# Substitutions in a minibinder against a *Marinomonas mediterranea* protein

The target was a pyridoxamine 5'-phosphate oxidase family protein from *Marinomonas mediterranea*, and the sequence used may represent only one domain of it.

Target sequence: MLRVVKICLPSEVKNSLNESVLCWLSTLGADGNPNCSPKKNFTFVDDLHIVIADIASSSSRKNVLDNPLVCVSFVHVLKQKGFKVKGAAHYI

Starting minibinder, 88 residues: GKYSLEEALEILEKYSPEVAAEVRAMIAEIEEEEEEEGEEEYEEISMVFLIPLPGGSYLRPILTVRRTRDKNGKIRKKITLNLHIINN

Here is the predicted structure of the unmutated complex.
Amino acid sequence: MLRVVKICLPSEVKNSLNESVLCWLSTLGADGNPNCSPKKNFTFVDDLHIVIADIASSSSRKNVLDNPLVCVSFVHVLKQKGFKVKGAAHYI
Amino acid sequence: GKYSLEEALEILEKYSPEVAAEVRAMIAEIEEEEEEEGEEEYEEISMVFLIPLPGGSYLRPILTVRRTRDKNGKIRKKITLNLHIINN
């Protein structure tokens, strides 16, 4: 499981994530190539962190081990709002 | 952006009082947040809004909160509001 750094920001960000079906995890490869993968199994833990279930081995795991800085993005279509959460991530 | 936070809020309010009120409430929530030692070096959250305008263009406000830790271990929090007009 991948834990992404603290979300201690407005309730609207947390509410919108909880109502979203998908988020996208963006990672940076050692060669500078970005990777962006959709994720559907995610939640908050301890009211501070996004946790994403990453069951399959992927470029995301390799990239995070090399460079922990990631971006989680999502869109609430009905509200017409977009969100980006950047921070350090690590596997647990 | 080319505007201070308060200037951008005043402009946004002219286009959409409802979205401006929501953004002000979010900023207040962010500013009430207590800083904690031992935080990561970099955190950033962005919220993007889309407001339709007459004539088919859009106003796209982007509210960003960036938290960084300086060399002394102090957390610096920067809030910006950038306003973009998207033409079709």

The site comprised a target loop from Val5 to Pro10, the helical residues Ser11 to Val13, and a strand from Gln80 to Ala88, with Leu69 nearby. The binder's first strand paired with that strand, while its second helix lay against the target around Pro10.

All structures were computed, and every binding outcome came from a predicted score for the interface, not from measurement. In each round, a script introduced substitutions into the running best.

## Round 1: Met47Glu

Met47Glu was predicted to weaken binding greatly. In the binder's first strand, Met47 had rested against target Val13 and Phe83, whereas the variant could not be placed reliably. Burying a carboxylate against these nonpolar side chains was probably costly.

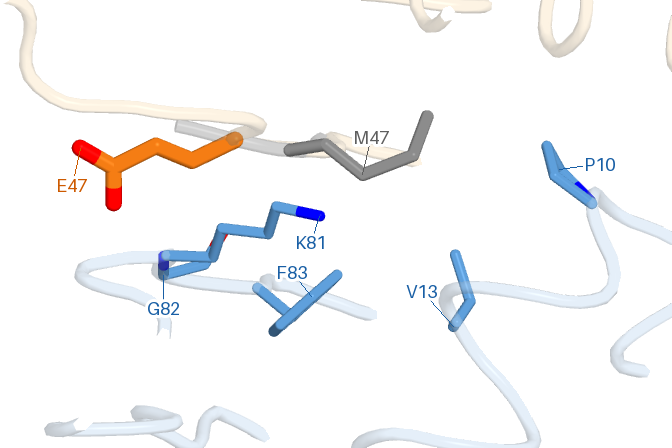
Met47Glu, superimposed on the earlier design, with the old side chain gray, the new one orange, and target residues including Val13 and Phe83 blue. In every panel, a dashed line is a polar contact in that particular model; only those that persist from model to model count as bonds in the text.

## Round 2: Glu29Ile

Glu29Ile came out far behind the starting design in the prediction. From the second helix, Glu29 had touched target Pro10 and hydrogen-bonded to the backbone and side chain of Ser11. An isoleucine side chain cannot accept hydrogen bonds, which may explain why no dependable binding arrangement emerged.

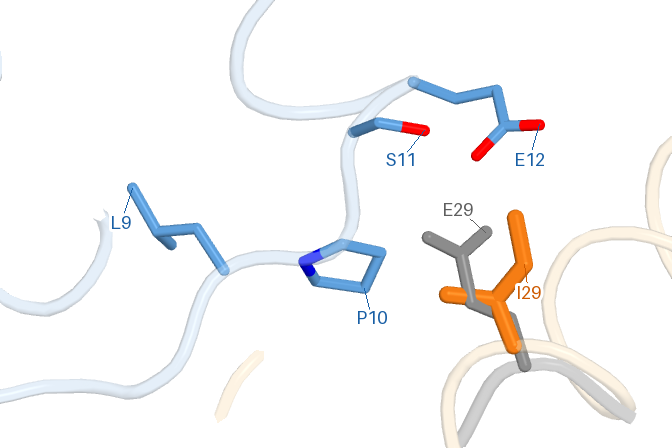
Glu29Ile beside target Pro10, Ser11 and Glu12.

## Round 3: Tyr42Phe/Glu44Asp/Ile45Met

Tyr42Phe/Glu44Asp/Ile45Met was predicted to destabilize the complex severely. Binder Tyr42, in the loop before the first strand, had contacted target Lys86, which Glu44 held through backbone pairing and a salt bridge. Binder Ile45 had met target Ile7, Leu9 and Val85. A shorter acid or the loss of strand-favoring isoleucine could have disturbed this region, but the variant's placement was too uncertain to tell.

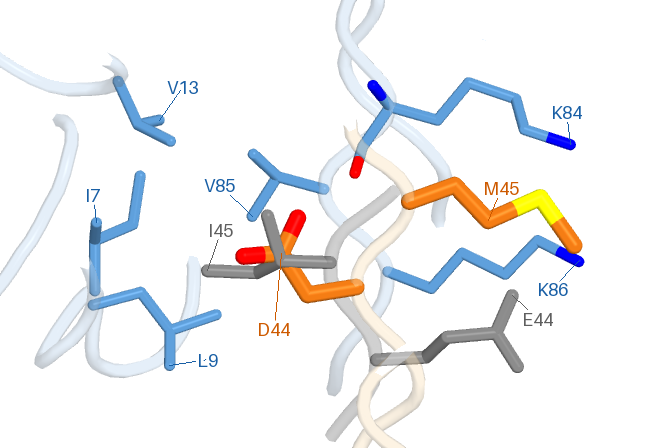
Ile45Met and Glu44Asp, superimposed on the earlier design, near target Ile7, Leu9, Val85 and Lys86.

## Round 4: Glu43Tyr/Val48Thr

With Glu43Tyr/Val48Thr, predicted binding was improved, and the variant replaced the starting design as the running best. Within the first strand, Glu43 had lain against target Val5 and Lys6, whereas Tyr43 met Ile7, a suitable partner for an aromatic ring. Thr48, branched like valine, preserved backbone pairing with target Gly82. Binder Ile45 lost contact with target Val85. The new aromatic packing may have helped, although neither substitution was tested alone.

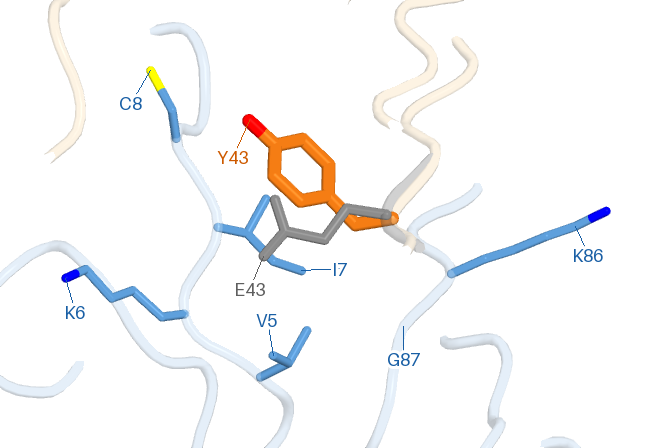
Glu43Tyr beside target Val5, Lys6 and Ile7.

## Round 5: Glu22Arg/Glu40Gln/Ser46Asp

Glu22Arg/Glu40Gln/Ser46Asp was far inferior by the score and yielded no trustworthy pose. Helical Glu22 had formed a salt bridge with target Lys81, despite lying near the like-charged Glu12. Loop residue Glu40 had only grazed target Ala88, and Ser46 had paired with the backbone of target Lys84. Arginine would forfeit the bridge and aspartate generally suits strands poorly, but these possible costs could not be separated.

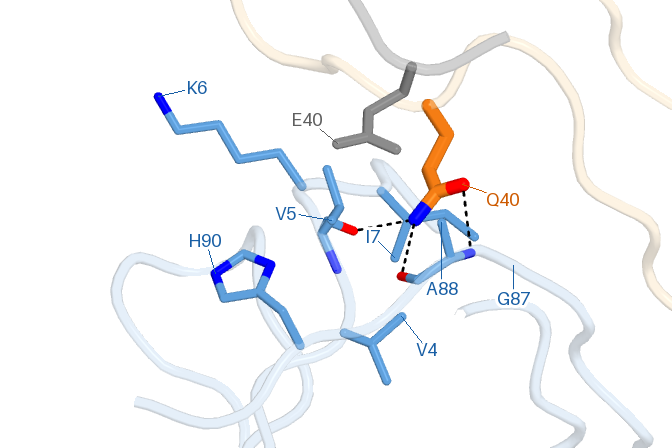
Glu40Gln near target Val5, Lys6 and Ala88.

## Round 6: Glu29Asn/Ser46Ile/Leu50Asn

After Glu29Asn/Ser46Ile/Leu50Asn, predicted binding was sharply reduced. Asn29 merely brushed target Ser11 and Glu12, without glutamate's hydrogen bonds. Ile46 maintained pairing with target Lys84, and Asn50 formed a backbone hydrogen bond with target Gln80, which leucine had scarcely reached. Binder Met26 and Ile45 also gained contact with target Val13 and Val85, respectively. The loss at Ser11 plausibly outweighed these additions.

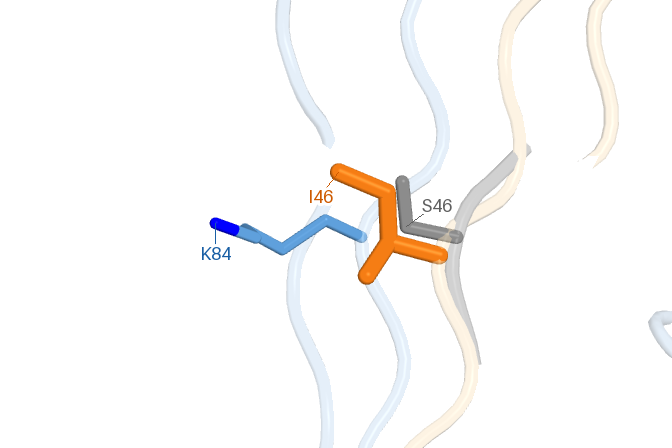
Ser46Ile beside target Lys84.

## Round 7: Tyr43Trp

Tyr43Trp left predicted binding essentially unchanged, so tyrosine was retained. Either ring lay against target Ile7, suggesting that the larger indole found little more useful surface to cover.

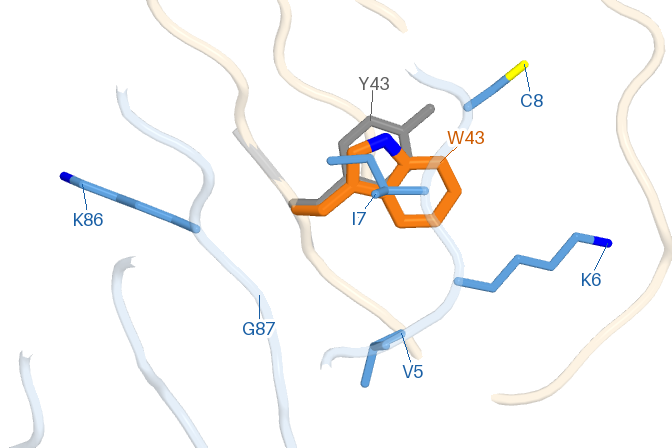
Tyr43Trp with target Ile7 and its neighbors.

## Round 8: Glu35Met/Glu36Arg

Glu35Met/Glu36Arg came out about level with the running best in the prediction and was not kept. Binder loop position 35 made no persistent target contact with either side chain. Glu36 had skimmed target Lys6, while Arg36 reached target Leu48, as did binder Glu39. These peripheral contacts apparently offered no net benefit.

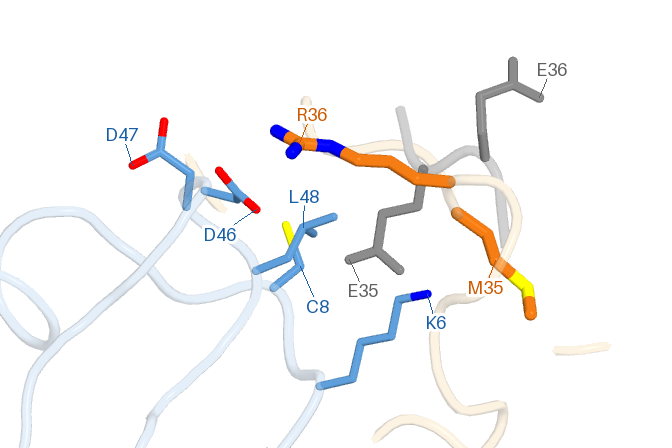
Glu36Arg and Glu35Met with target Lys6, Cys8 and Leu48.

## Round 9: Met47Val

Met47Val was predicted to strengthen binding and was carried forward. Valine preserved methionine's contact with target Phe83, and binder Met26 recovered the contact with target Pro10 seen in the starting design. Compact, nonpolar and inclined to form strands, valine may have satisfied this hydrophobic patch while letting the helix settle alongside it.

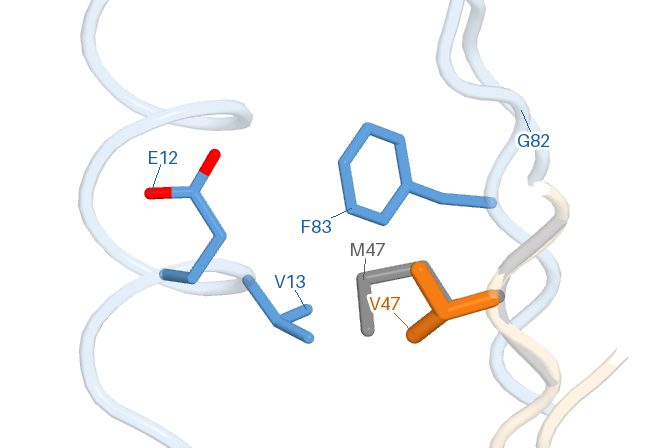
Met47Val near target Val13 and Phe83.

## Round 10: Ser46Glu

Ser46Glu was roughly equivalent by the score, and the running best kept serine. Glutamate preserved backbone pairing with target Lys84 and added a salt bridge to it. Surface ion pairs often barely repay the cost of shedding water and immobilizing long side chains, which may have applied here.

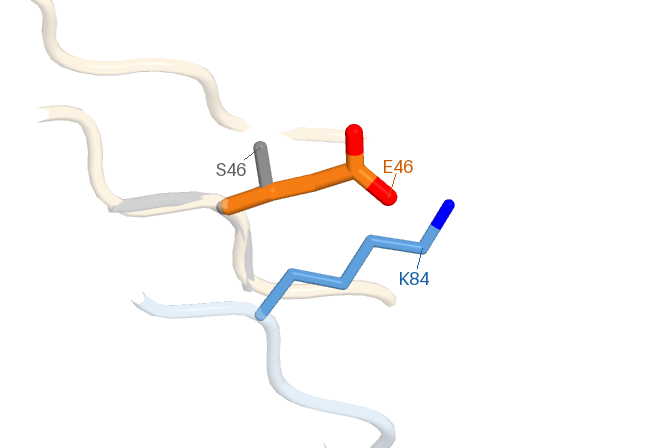
Ser46Glu opposite target Lys84.

## Round 11: Ile30Val

Ile30Val made little difference to predicted binding and was not adopted. From the second helix, both side chains reached target Pro10, so isoleucine's extra carbon appeared dispensable.

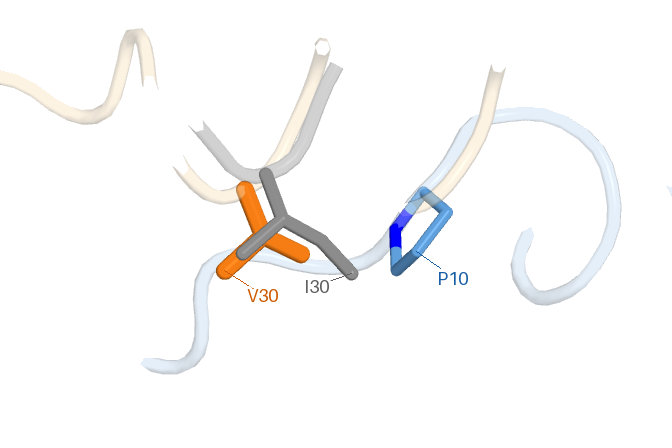
Ile30Val beside target Pro10.

## Round 12: Glu22Asp/Glu29Lys/Glu35Phe

Glu22Asp/Glu29Lys/Glu35Phe was predicted to weaken binding greatly. Asp22 preserved the salt bridge with target Lys81, and position 35 still had no lasting target contact. Lys29 touched target Pro10 but lost the hydrogen bonds to Ser11. Replacing an acceptor with a positively charged donor was the likeliest cause, though it was not isolated.

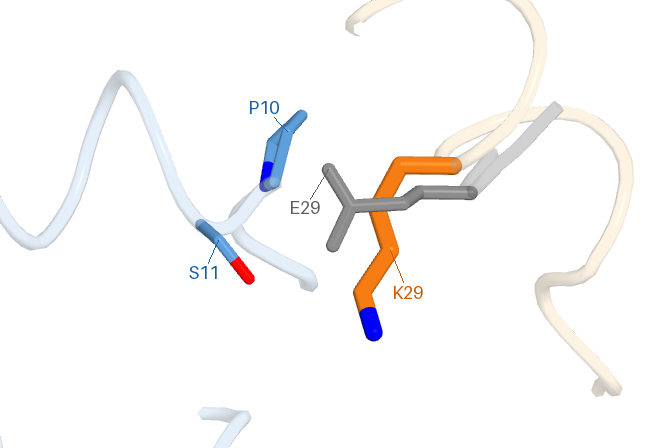
Glu29Lys with target Pro10 and Ser11.

## Round 13: Glu39Ile/Phe49Trp

With Glu39Ile/Phe49Trp, predicted binding was about the same, and the running best stood. Unlike Glu39, Ile39 settled against target Lys6 and Cys8. Nearby, binder Glu37 and Glu40 gained hydrogen bonds with target Lys6, and Glu40 also met Val5. In the strand, Trp49 leaned on target Lys81 as phenylalanine had. The contacts did not explain why a more engaged loop brought no gain.

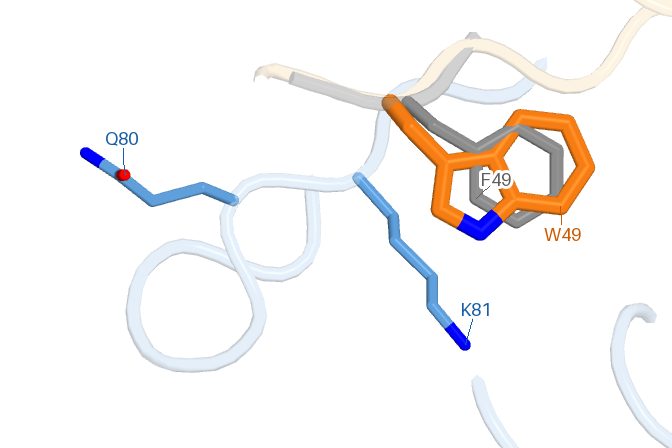
Phe49Trp beside target Gln80 and Lys81.

## Round 14: Glu41Pro/Ser46Glu/Ile75Leu

Glu41Pro/Ser46Glu/Ile75Leu was predicted to stabilize the complex and became the running best. Pro41 gave up a marginal contact with target Lys6, and position 75, in the third strand, remained without a steady target partner. Glu46 formed a salt bridge with target Lys84. Elsewhere, binder Glu39 formed one with target Lys6, Glu40 met target Val5, and Glu44 lost its bridge to target Lys86.

Because Ser46Glu alone had been neutral, the gain presumably required at least one of its companions. Proline may have restrained the loop in a favorable shape, but an effect of Leu75 could not be excluded.

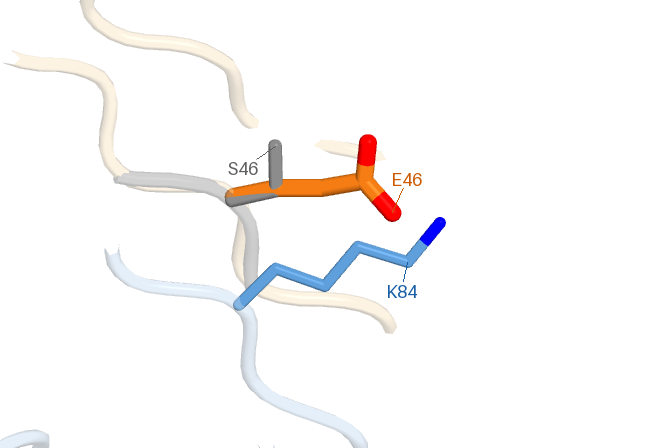
Ser46Glu alongside target Lys84.

## Round 15: Glu29Met/Glu44Ser

Glu29Met/Glu44Ser came out far behind in the prediction. Met29 retained contact with target Pro10 but not Ser11, and Ser44 kept only its backbone pairing with target Lys86. The adjoining binder residues rearranged: Tyr42 left target Leu69 and Lys86, which Tyr43 engaged instead, Glu39 lost its packing against target Lys6, and Glu40 hydrogen-bonded to target His90. Losing the Ser11 hydrogen bonds fitted earlier rounds, although shortening residue 44 may also have mattered.

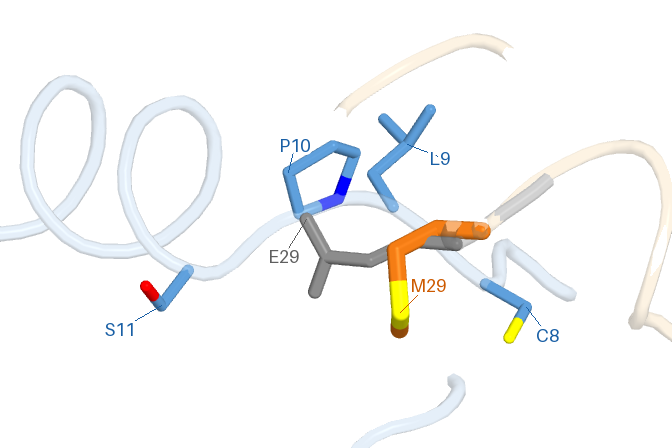
Glu29Met near target Cys8, Pro10 and Ser11.

## Round 16: Met26Leu/Ile45Met/Val47Tyr

Met26Leu/Ile45Met/Val47Tyr was far inferior by the score and was discarded. In the helix, Leu26 kept contact with target Pro10 but lost Glu12. Met45 retained target Ile7 and exchanged Leu9 for Pro10 and Val85, while Tyr47 reached target Pro10 and Val13 as well as Phe83. Binder Tyr42 lost contact with target Leu69, Lys86 and Gly87. Longer, bulkier strand residues may have crowded the interface and displaced the loop, though no single substitution could be blamed.

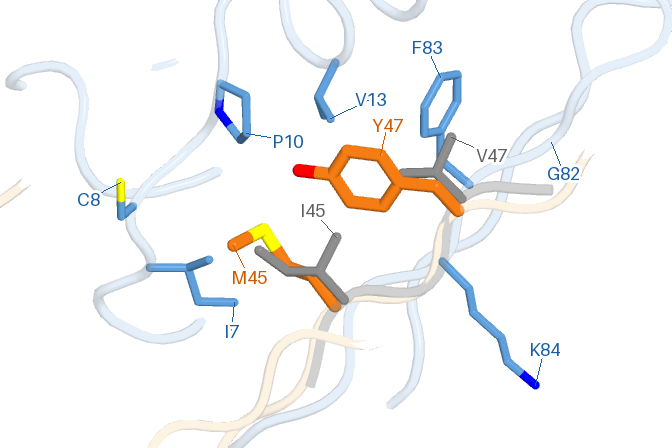
Ile45Met and Val47Tyr with target Ile7, Pro10, Val13 and Phe83.

## Glu41Pro/Glu43Tyr/Ser46Glu/Met47Val/Val48Thr/Ile75Leu

The best design overall combined the substitutions from rounds 4, 9 and 14. It came out far ahead of the starting design in the prediction, with a confidently modelled interface.

Final sequence: GKYSLEEALEILEKYSPEVAAEVRAMIAEIEEEEEEEGEEPYYEIEVTFLIPLPGGSYLRPILTVRRTRDKNGKLRKKITLNLHIINN

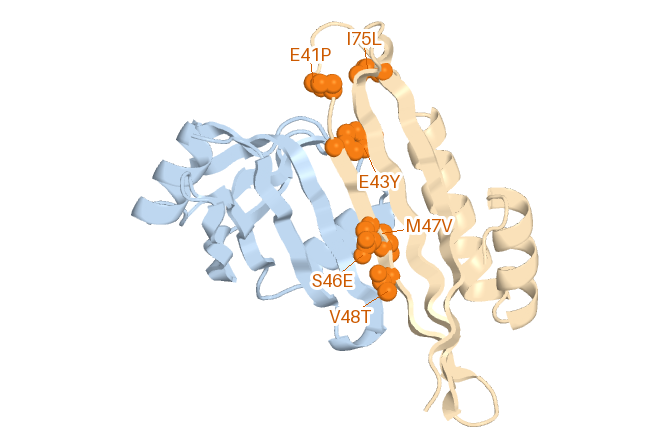
The whole final complex, with the target pale blue, the binder pale orange, and side chains that differ from the start as orange spheres.

The predictions favored a binder strand whose positions 44, 46 and 48 paired with the backbone of target Lys86, Lys84 and Gly82, together with a helix presenting Glu29 to target Ser11. Every variant lacking that glutamate had much weaker predicted binding, although only isoleucine was tested alone.

They also favored compact, nonpolar valine at binder position 47, against target Phe83. The best design placed Ile45 against target Ile7 and Leu9, and an aromatic ring at position 43 against Ile7, where tyrosine and tryptophan served equally. Target Pro10 was covered by binder Met26 and position 30, which accepted isoleucine or valine. Acids at binder positions 22, 39 and 46 complemented the target's lysines, though none was shown to help alone.

The main things to avoid, by these predictions, were a negative charge at position 47, loss of the hydrogen bonds from position 29 and, less certainly, added bulk around positions 45 and 47. Extra loop contacts or a further surface salt bridge did not by themselves ensure stronger predicted binding.